Trying substitutions in a nanobody against a Pseudoxanthomonas DUF4189 protein

A single leucine, set in a loop of the DUF4189 domain-containing protein from Pseudoxanthomonas, gathers side chains from the framework, CDR1 and CDR3 of the starting nanobody. All structures and binding changes here are a computational model's predictions, and none is an experimental observation.

Target sequence: MKIVGHWDKTWGAIADSPNLIGGVSTGELSKRAAEQRALGACEERGGHSCVVTFTYFNQCVALIDPNILGTSNFAQTADSIETASELGLKYCAEKAGPKASCKVVYSDCTMPKYRE

Starting nanobody: QVQLQESGGGLVQPGGSLRLSCAASGRIGGIYYMSWFRQAPGKEREFVAVAIFGDGSTFYADSVQGRFTVSRDDAKNTVYLQMNSLKPEDTAVYYCAIKNAGFVFFSRVYWGQGTQVTVSA

Folding the sequences together gives this model.
């Protein structure tokens, strides 16, 4: 006979503001909780009119910046930071060209939580 | 490579007005943020205003709301800061800053060299 637990989904979020302050969250048991935590972090640090710009669950994220003004940074997700970073940097190099200085500027994970 | 050219600073009496401009050179596409920050002697650099290219949104620090107006000329990649009803407390070096679109919190910031604004009798 096996003892069986359950894996709970966990959520992470990223919030931004017009005055260039942000906040993040991971490990929350609901999307709403992740969003509220990220918004709270953004506001507590002095962000004005904070909004959630990205949410994810049960995975890792890498934010990739081409370091070329006028281009967007972007999120790449995967099951590990290493894989998310590798895929994101590869895509960045292919799209932004040889003058880009692609870098991972943020990474984190929100992984399922085991509950008995 | 982008260069930011600021202009319009100077000495003004309390109650007066100044208009700052910041022009960005180089290729700019997508949505990006062009901001004004200021730093008074002995203080930390603080946010003043932002213009978001693309959607036309603007935001202001509470200390300047109603007195300062940010505007933009998209064809020239230029943002303006109209400063009215100036107070001695507005004395600072004013910096233009620009960020790429996307996740603004994590974007690299490109700073200008600053322009001095002095409000004094």
């Amino acid at each position: 006979m096996k003892i069986v637990g359950h894996w709970d989904k966990t959520w992470g979020a990223i919030a931004d503001s017009p005055n260039l302050i942000g906040g993040v969250s991971t490990g929350e048991l609901s999307k709403r909780a992740a969003e509220q935590r990220a918004l709270g972090a953004c506001e507590e640090r002095g962000g004005h009119s904070c909004v959630v710009t990205f949410t994810y669950f049960n995975q890792c994220v890498a934010l990739i910046d081409p370091n070329i003004l006028g281009t967007s940074n972007f999120a790449q997700t995967a099951d590990s930071i290493e894989t998310a970073s590798e895929l994101g940097l590869k895509y960045c190099a292919e799209k932004a060209g040889p003058k880009a200085s692609c870098k991972v500027v943020y990474s984190d994970c929100t992984m399922p939580k085991y509950r008995e | 490579q982008v260069q930011l050219q600021e202009s319009g600073g100077g000495l003004v009496q309390p109650g007066g007005s100044l208009r700052l401009s910041c022009a960005a050179s180089g290729r700019i596409g997508g949505i990006y943020y062009m901001s004004w920050f200021r730093q008074a002697p002995g203080k930390e650099r603080e946010f003043v205003a932002v213009a978001i290219f693309g959607d036309g949104s603007t935001f202001y620090a509470d200390s300047v709301q109603g007195r300062f107006t940010v505007s933009r000329d998209d064809a020239k990649n230029t943002v303006y800061l109209q400063m009215n009803s100036l107070k001695p407390e507005d004395t600072a070096v004013y910096y233009c800053a620009i960020k790429n679109a996307g996740f603004v919190f994590f974007s690299r910031v490109y700073w200008g060299q600053g322009t001095q604004v002095t409000v004094s009798a």

Numbering is sequential along each chain and follows no antibody scheme. The leucine is target L69. Nearby, the binder's CDR3 lays F103 and F106 on largely nonpolar strand residues and hydrogen-bonds through its backbone to target D16 and N73. The binder's CDR2 and framework cover target P18, N19 and L20. Substitutions are always in the binder, and each trial is compared with the best design so far.

Trial 1. With F103Y and F106S in CDR3, predicted binding is much weaker, and the model finds no reliable pose. Binder F103 had rested on target I14, T53, F54, L63, N73, F74 and A75, and binder F106 on target V24, L63 and Y106. Adding a hydroxyl to one ring and removing the other probably suits this greasy surface poorly. The starting design stays.

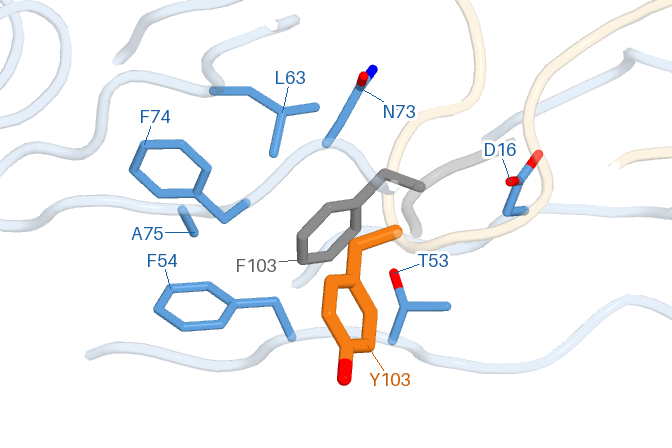
F103Y near target F54, L63 and F74, with the old side chain gray, the new one orange and target residues blue. The close-ups each come from a single predicted structure, whose polar contacts are dashed; a bond that most other predictions lack is treated as absent in the text.

Trial 2. G102P and F105A, both in CDR3, are predicted to strengthen binding. Binder G102 only grazed the target, whereas P102 makes a backbone hydrogen bond to target N73. Binder A105 gives up the ring's contacts with target G22 and R45 but keeps I21 and the backbone bond to D16. Proline may stiffen the loop in a useful shape, though neither change is tested alone. Both are carried forward.

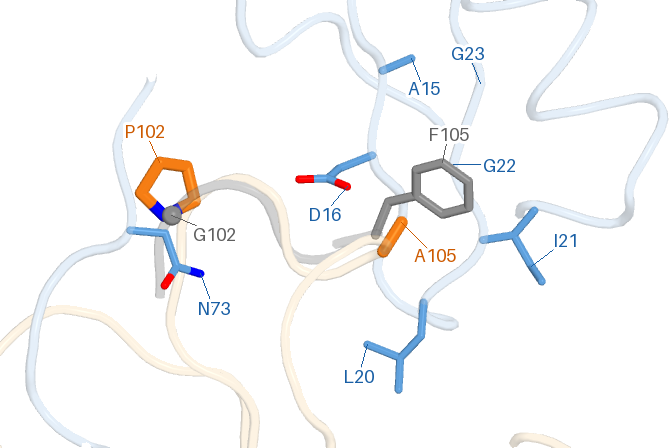
F105A and G102P beside target D16, I21, G22 and N73.

Trial 3. Predicted affinity rises sharply with I31E in CDR1 and S107G in CDR3. Binder position 31 has no lasting target contact before or after, and position 107 only brushes target D65 and N73, now also V105. Elsewhere, binder K99 gains a salt bridge to target D65. Glycine may let the loop settle differently, but these contacts leave the size of the gain unexplained. Both substitutions are kept.

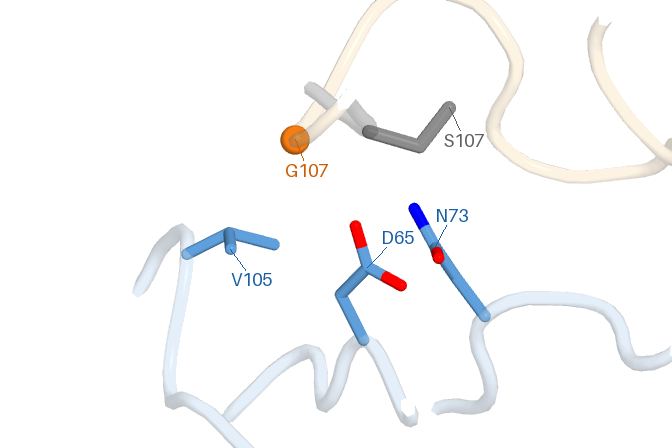
S107G near target D65, N73 and V105.

Trial 4. The CDR1 pair I28F and Y33I is predicted to bind far more weakly. The new side chains meet the same target residues as the old, L69 and P18 respectively, while binder F103 loses target A75. Changed shapes may nudge the neighboring CDR3, but the contacts give no clear cause. The trial 3 design remains the best design so far.

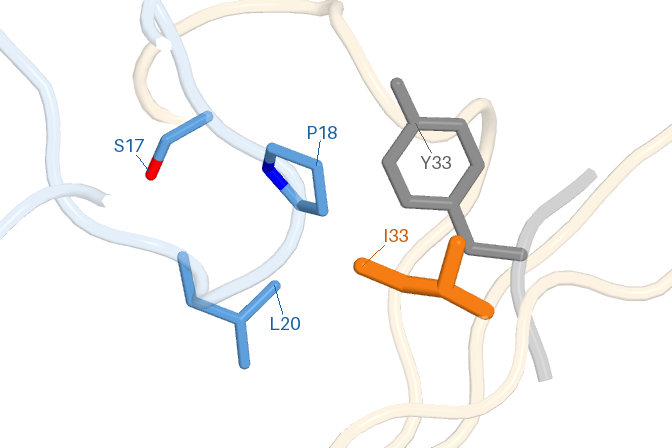
Y33I beside target S17, P18 and L20.

Trial 5. G29S in CDR1 and P102L in CDR3 reduce predicted binding. Binder S29, like the glycine, hardly reaches target G70. Binder L102 gains packing against target S72, but the salt bridge from binder K99 to target D65 disappears. The added contact may not repay the loss of proline's backbone restraint. Neither change is kept.

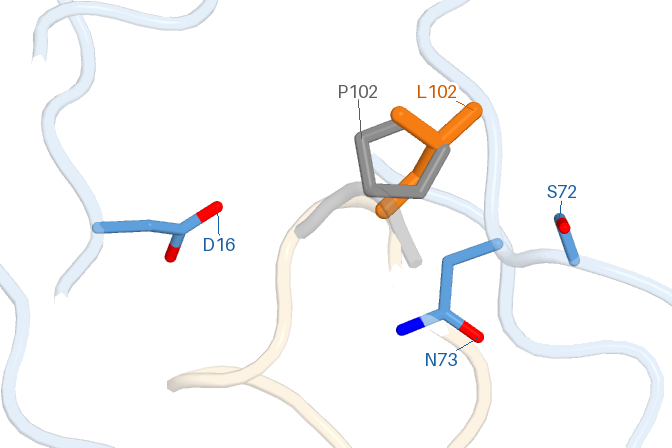
P102L near target D16, S72 and N73.

Trial 6. When CDR3 takes F103M and G107D, predicted affinity falls steeply, and no trustworthy pose emerges. Methionine is nonpolar but lacks the flat ring that binder F103 spread over target F54, L63 and F74. Aspartate at binder 107 would bring a negative charge near target D65, risking repulsion. Either could be responsible, and both are discarded.

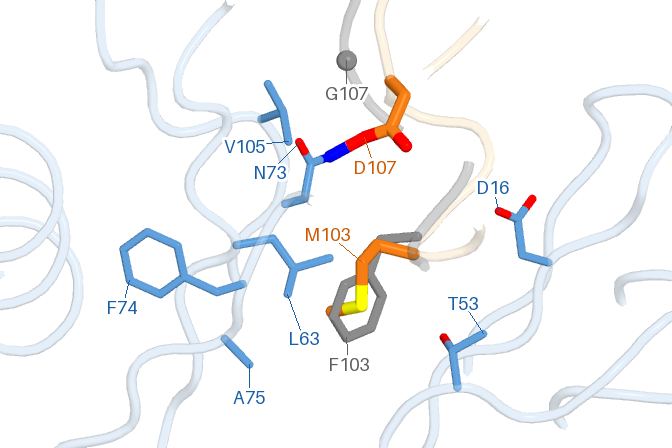
F103M and G107D among target L63, N73, F74 and V105.

Trial 7. F59L in CDR2 and R108L in CDR3 are predicted to weaken binding greatly. Binder L59 still touches target P18 and S49, though an aromatic ring often fits against proline better than leucine does. Binder 108 trades a backbone hydrogen bond to target D65 for packing on N67, and binder F106 loses its backbone bond to target N73. Lost polar pairing may add to the cost. The pair is dropped.

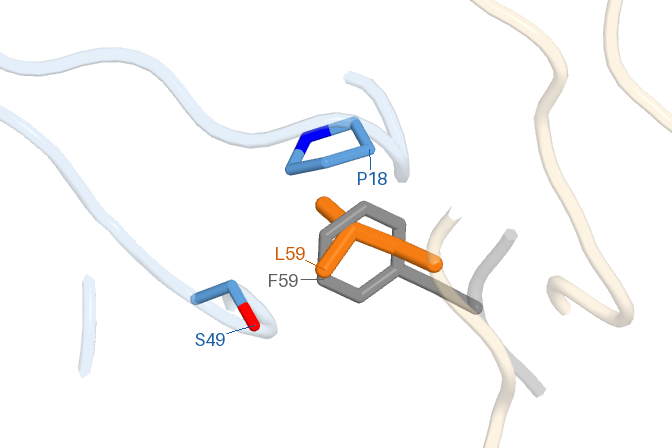
F59L beside target P18 and S49.

Trial 8. Predicted binding is greatly reduced by A105G and F106E in CDR3, and the placement becomes uncertain. Binder A105 had touched target L20 and I21, and binder F106 had covered target I14, V24, L63 and Y106. Burying a carboxylate there would probably be costly, and glycine may loosen the backbone that bonds to target D16. Neither is retained.

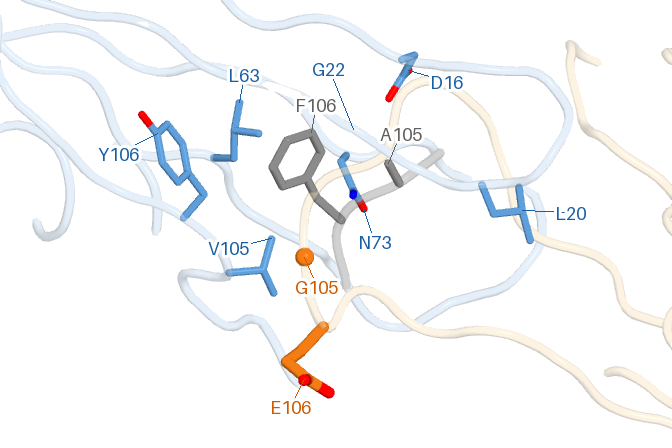
F106E and A105G, laid onto the earlier design's pose, near target D16, L20, L63 and Y106.

Trial 9. A variant with P102S and F103V in CDR3 is predicted to bind much more weakly, without a dependable pose. Serine frees a backbone that proline constrained near target N73, and valine is probably too short to span target I14, F54, L63 and F74 as the ring did. The trial 3 design stands.

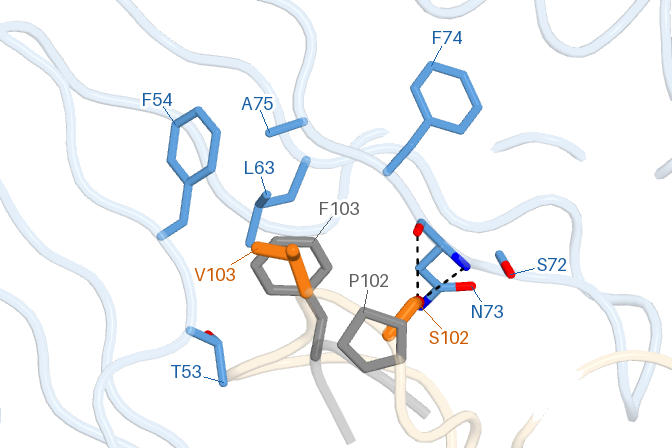
F103V and P102S near target F54, L63, N73 and F74.

Trial 10. After F59Y in CDR2 and K99N in CDR3, predicted binding is essentially unchanged. Binder Y59 keeps an aromatic ring on target P18 and S49. Binder N99 loses the salt bridge to target D65, while binder N100 and A101 gain hydrogen bonds to the backbone of target I68 and N73, respectively. The bridge thus seems dispensable, or its loss is offset. The pair is not adopted.

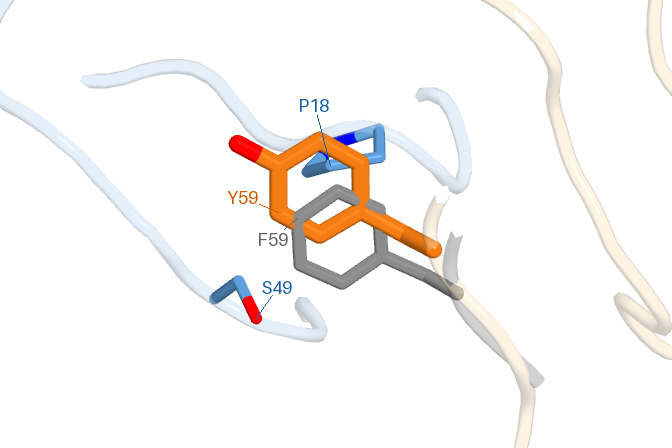
F59Y beside target P18 and S49.

Trial 11. F103I and F106Y in CDR3 leave predicted binding far weaker, with no convincing pose. Both binder phenylalanines had shared target I14 and L63. Isoleucine keeps the nonpolar character but changes the shape, while tyrosine keeps the ring but adds a hydroxyl that needs a partner. This surface may be selective for both shape and polarity. Both are set aside.

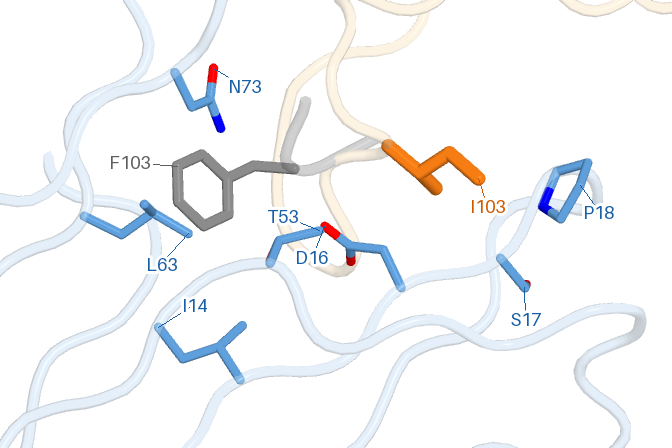
F103I near target I14, T53, L63 and N73.

Trial 12. With V104K and Y110F in CDR3, predicted affinity falls. Binder K104 forms a salt bridge to target D16 but gives up valine's packing on L20. Binder F110 stays on target L69 yet, lacking a hydroxyl, loses the hydrogen bonds to the backbone of N67 and I68. The new charge pair apparently does not cover these losses, and neither change is kept.

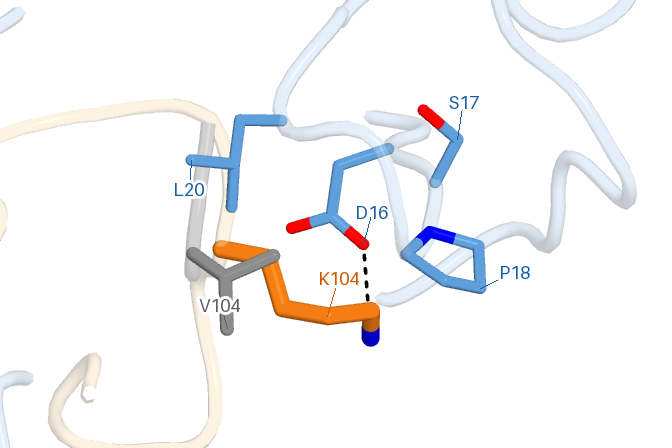
V104K beside target D16, S17 and L20.

Trial 13. Predicted binding is improved by I28M and G29D in CDR1. Binder M28 reaches target G70 as well as L69, and D29 makes a backbone-to-backbone hydrogen bond with G70, which the glycine only skimmed. Binder R27 also gains packing on target I68 and T71. CDR1 seems to sit more snugly along this loop, and the variant becomes the best design so far.

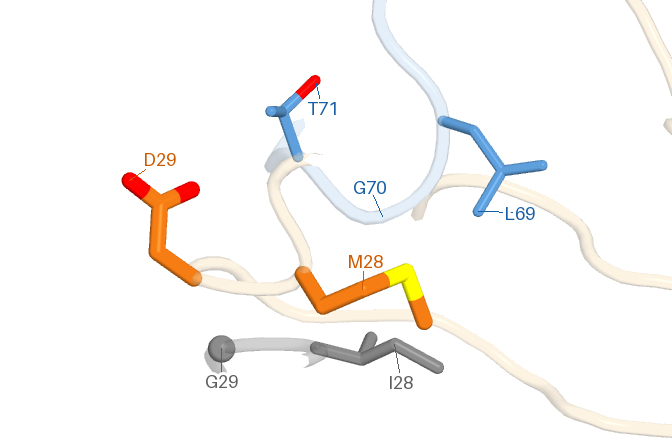
I28M and G29D along target L69, G70 and T71.

Trial 14. D29T in CDR1 and V109L in CDR3 are predicted to weaken binding. Binder T29 loses the backbone bond to target G70, and binder R27 leaves target I68 and T71. Binder 109 touches target L20 as either valine or leucine. The visible losses center on CDR1, suggesting that aspartate helps shape it. The trial 13 design stays.

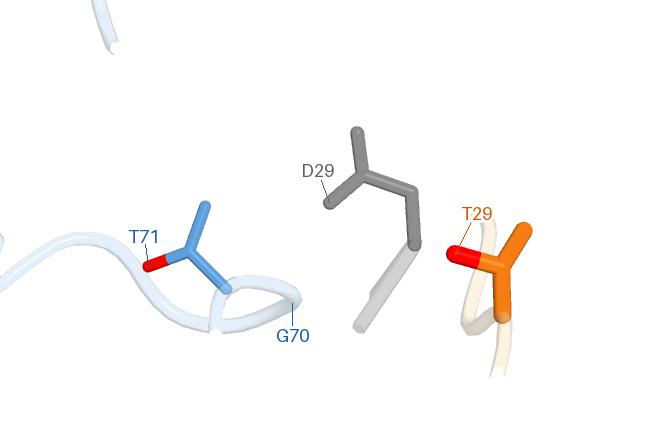
D29T near target G70 and T71.

Trial 15. Combining F59I in CDR2 with F103L in CDR3 makes predicted binding much weaker, and the model cannot place the nanobody with confidence. The binder loses one ring from target P18 and S49 and another from the patch around target F54, L63 and F74. Branched aliphatic side chains probably cannot reproduce those broad faces. Both are discarded.

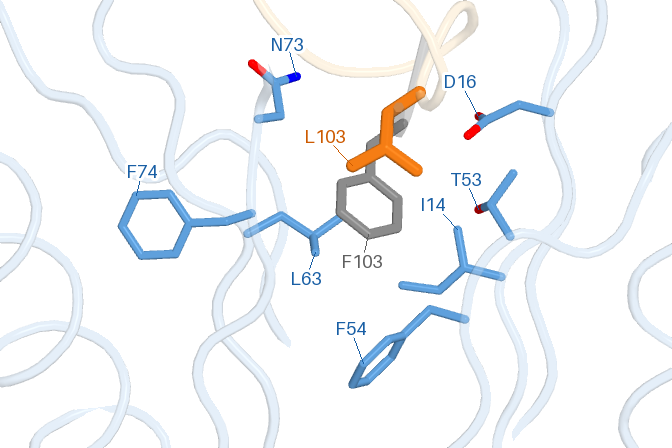
F103L among target I14, F54, L63 and F74.

Trial 16. Predicted affinity falls a long way with G30D in CDR1 and V50I in CDR2. Binder G30 had a backbone-to-backbone hydrogen bond with target G70, whereas D30 holds no stable contact, and binder R27 loses target I68, T71 and A96. Binder I50 touches target P18 as valine did. Glycine may allow a turn that aspartate disfavors. Neither change is carried forward.

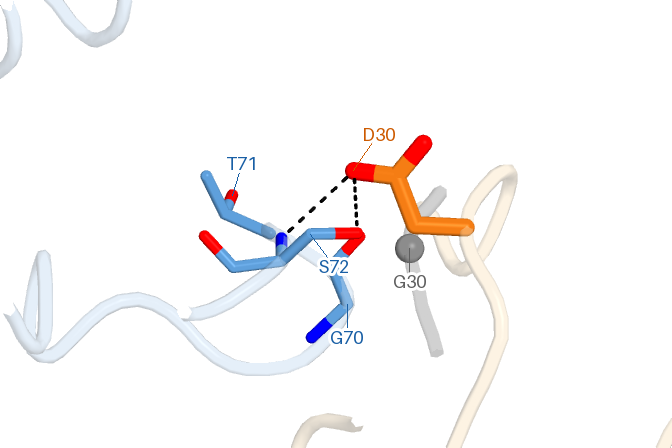
G30D near target G70, T71 and S72.

Trial 17. M28I in CDR1 and A105L in CDR3 greatly reduce predicted binding. Binder I28 retains target L69 and G70. Where alanine now made only glancing contact, binder L105 presses on target G22 and G23 and bonds through its backbone to D16. Binder R27 and N100 both lose interactions with target T71, so the added bulk may shift the nanobody. The pair is dropped.

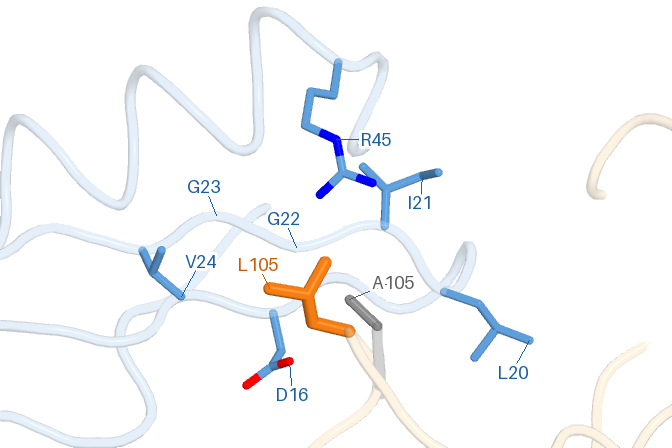
A105L beside target D16, G22 and G23.

Trial 18. With M28I in CDR1 and P102G in CDR3, both returns to starting residues, predicted binding is weaker. Binder I28 keeps target L69 but loses G70. Binder G102 keeps the backbone bond to target N73 but loses proline's packing there, which suggests proline offers fit and rigidity beyond that bond. The trial 13 design stands.

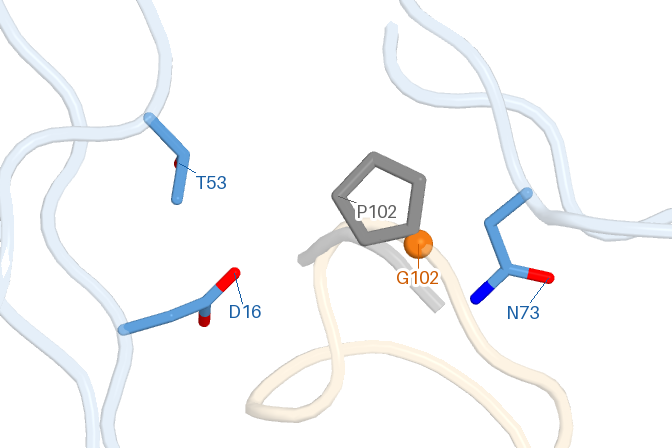
P102G near target D16, T53 and N73.

Trial 19. The CDR1 substitutions R27K and Y32F are predicted to weaken binding. Binder R27 had lain against target I68 and T71 and hydrogen-bonded to the backbone of A96, while K27 merely brushes L69 and G70. Binder 32 stays on target G70. Arginine's broad guanidinium group probably supplies something that charge alone does not. Neither is kept.

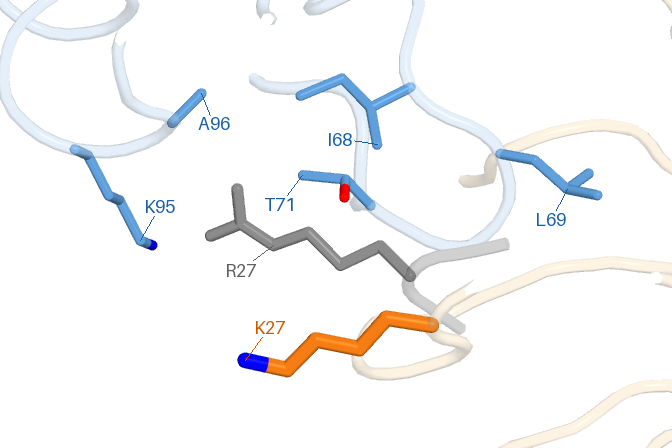
R27K near target I68, L69, T71 and A96.

The best design overall comes from trial 13 and carries I28M, G29D, I31E, G102P, F105A and S107G. It is predicted to bind far more tightly than the start, with a confidently modelled interface.

Final nanobody: QVQLQESGGGLVQPGGSLRLSCAASGRMDGEYYMSWFRQAPGKEREFVAVAIFGDGSTFYADSVQGRFTVSRDDAKNTVYLQMNSLKPEDTAVYYCAIKNAPFVAFGRVYWGQGTQVTVSA

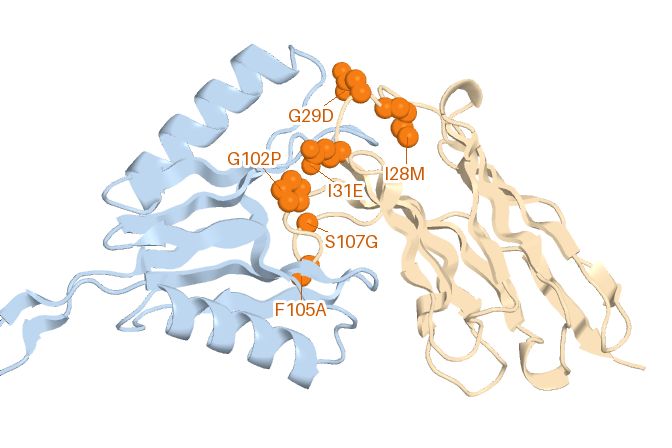
The final complex, with the target pale blue, the binder pale orange and side chains that differ from the start as orange spheres.

What does this target want? Because substitutions came in pairs, preferences at single positions are inferences. The predictions most consistently favor phenylalanine at binder 103 and 106, covering the strand surface around target L63; every variant replacing either lost a reliable pose. Around these rings they favor proline at 102, nonpolar valine at 104, alanine at 105 and glycine at 107, with the CDR3 backbone bonded to target D16 and N73.

Along the target loop from I68 to T71, the predictions favor binder R27, M28, D29 and G30, with N100 supplying hydrogen bonds and Y110 resting on target L69. Over target P18, they favor an aromatic ring at binder 59, either phenylalanine or tyrosine. They argue against polar or aliphatic replacements for the CDR3 rings, bulk at 105, a side chain at 30, and trading nonpolar packing for a salt bridge at 104.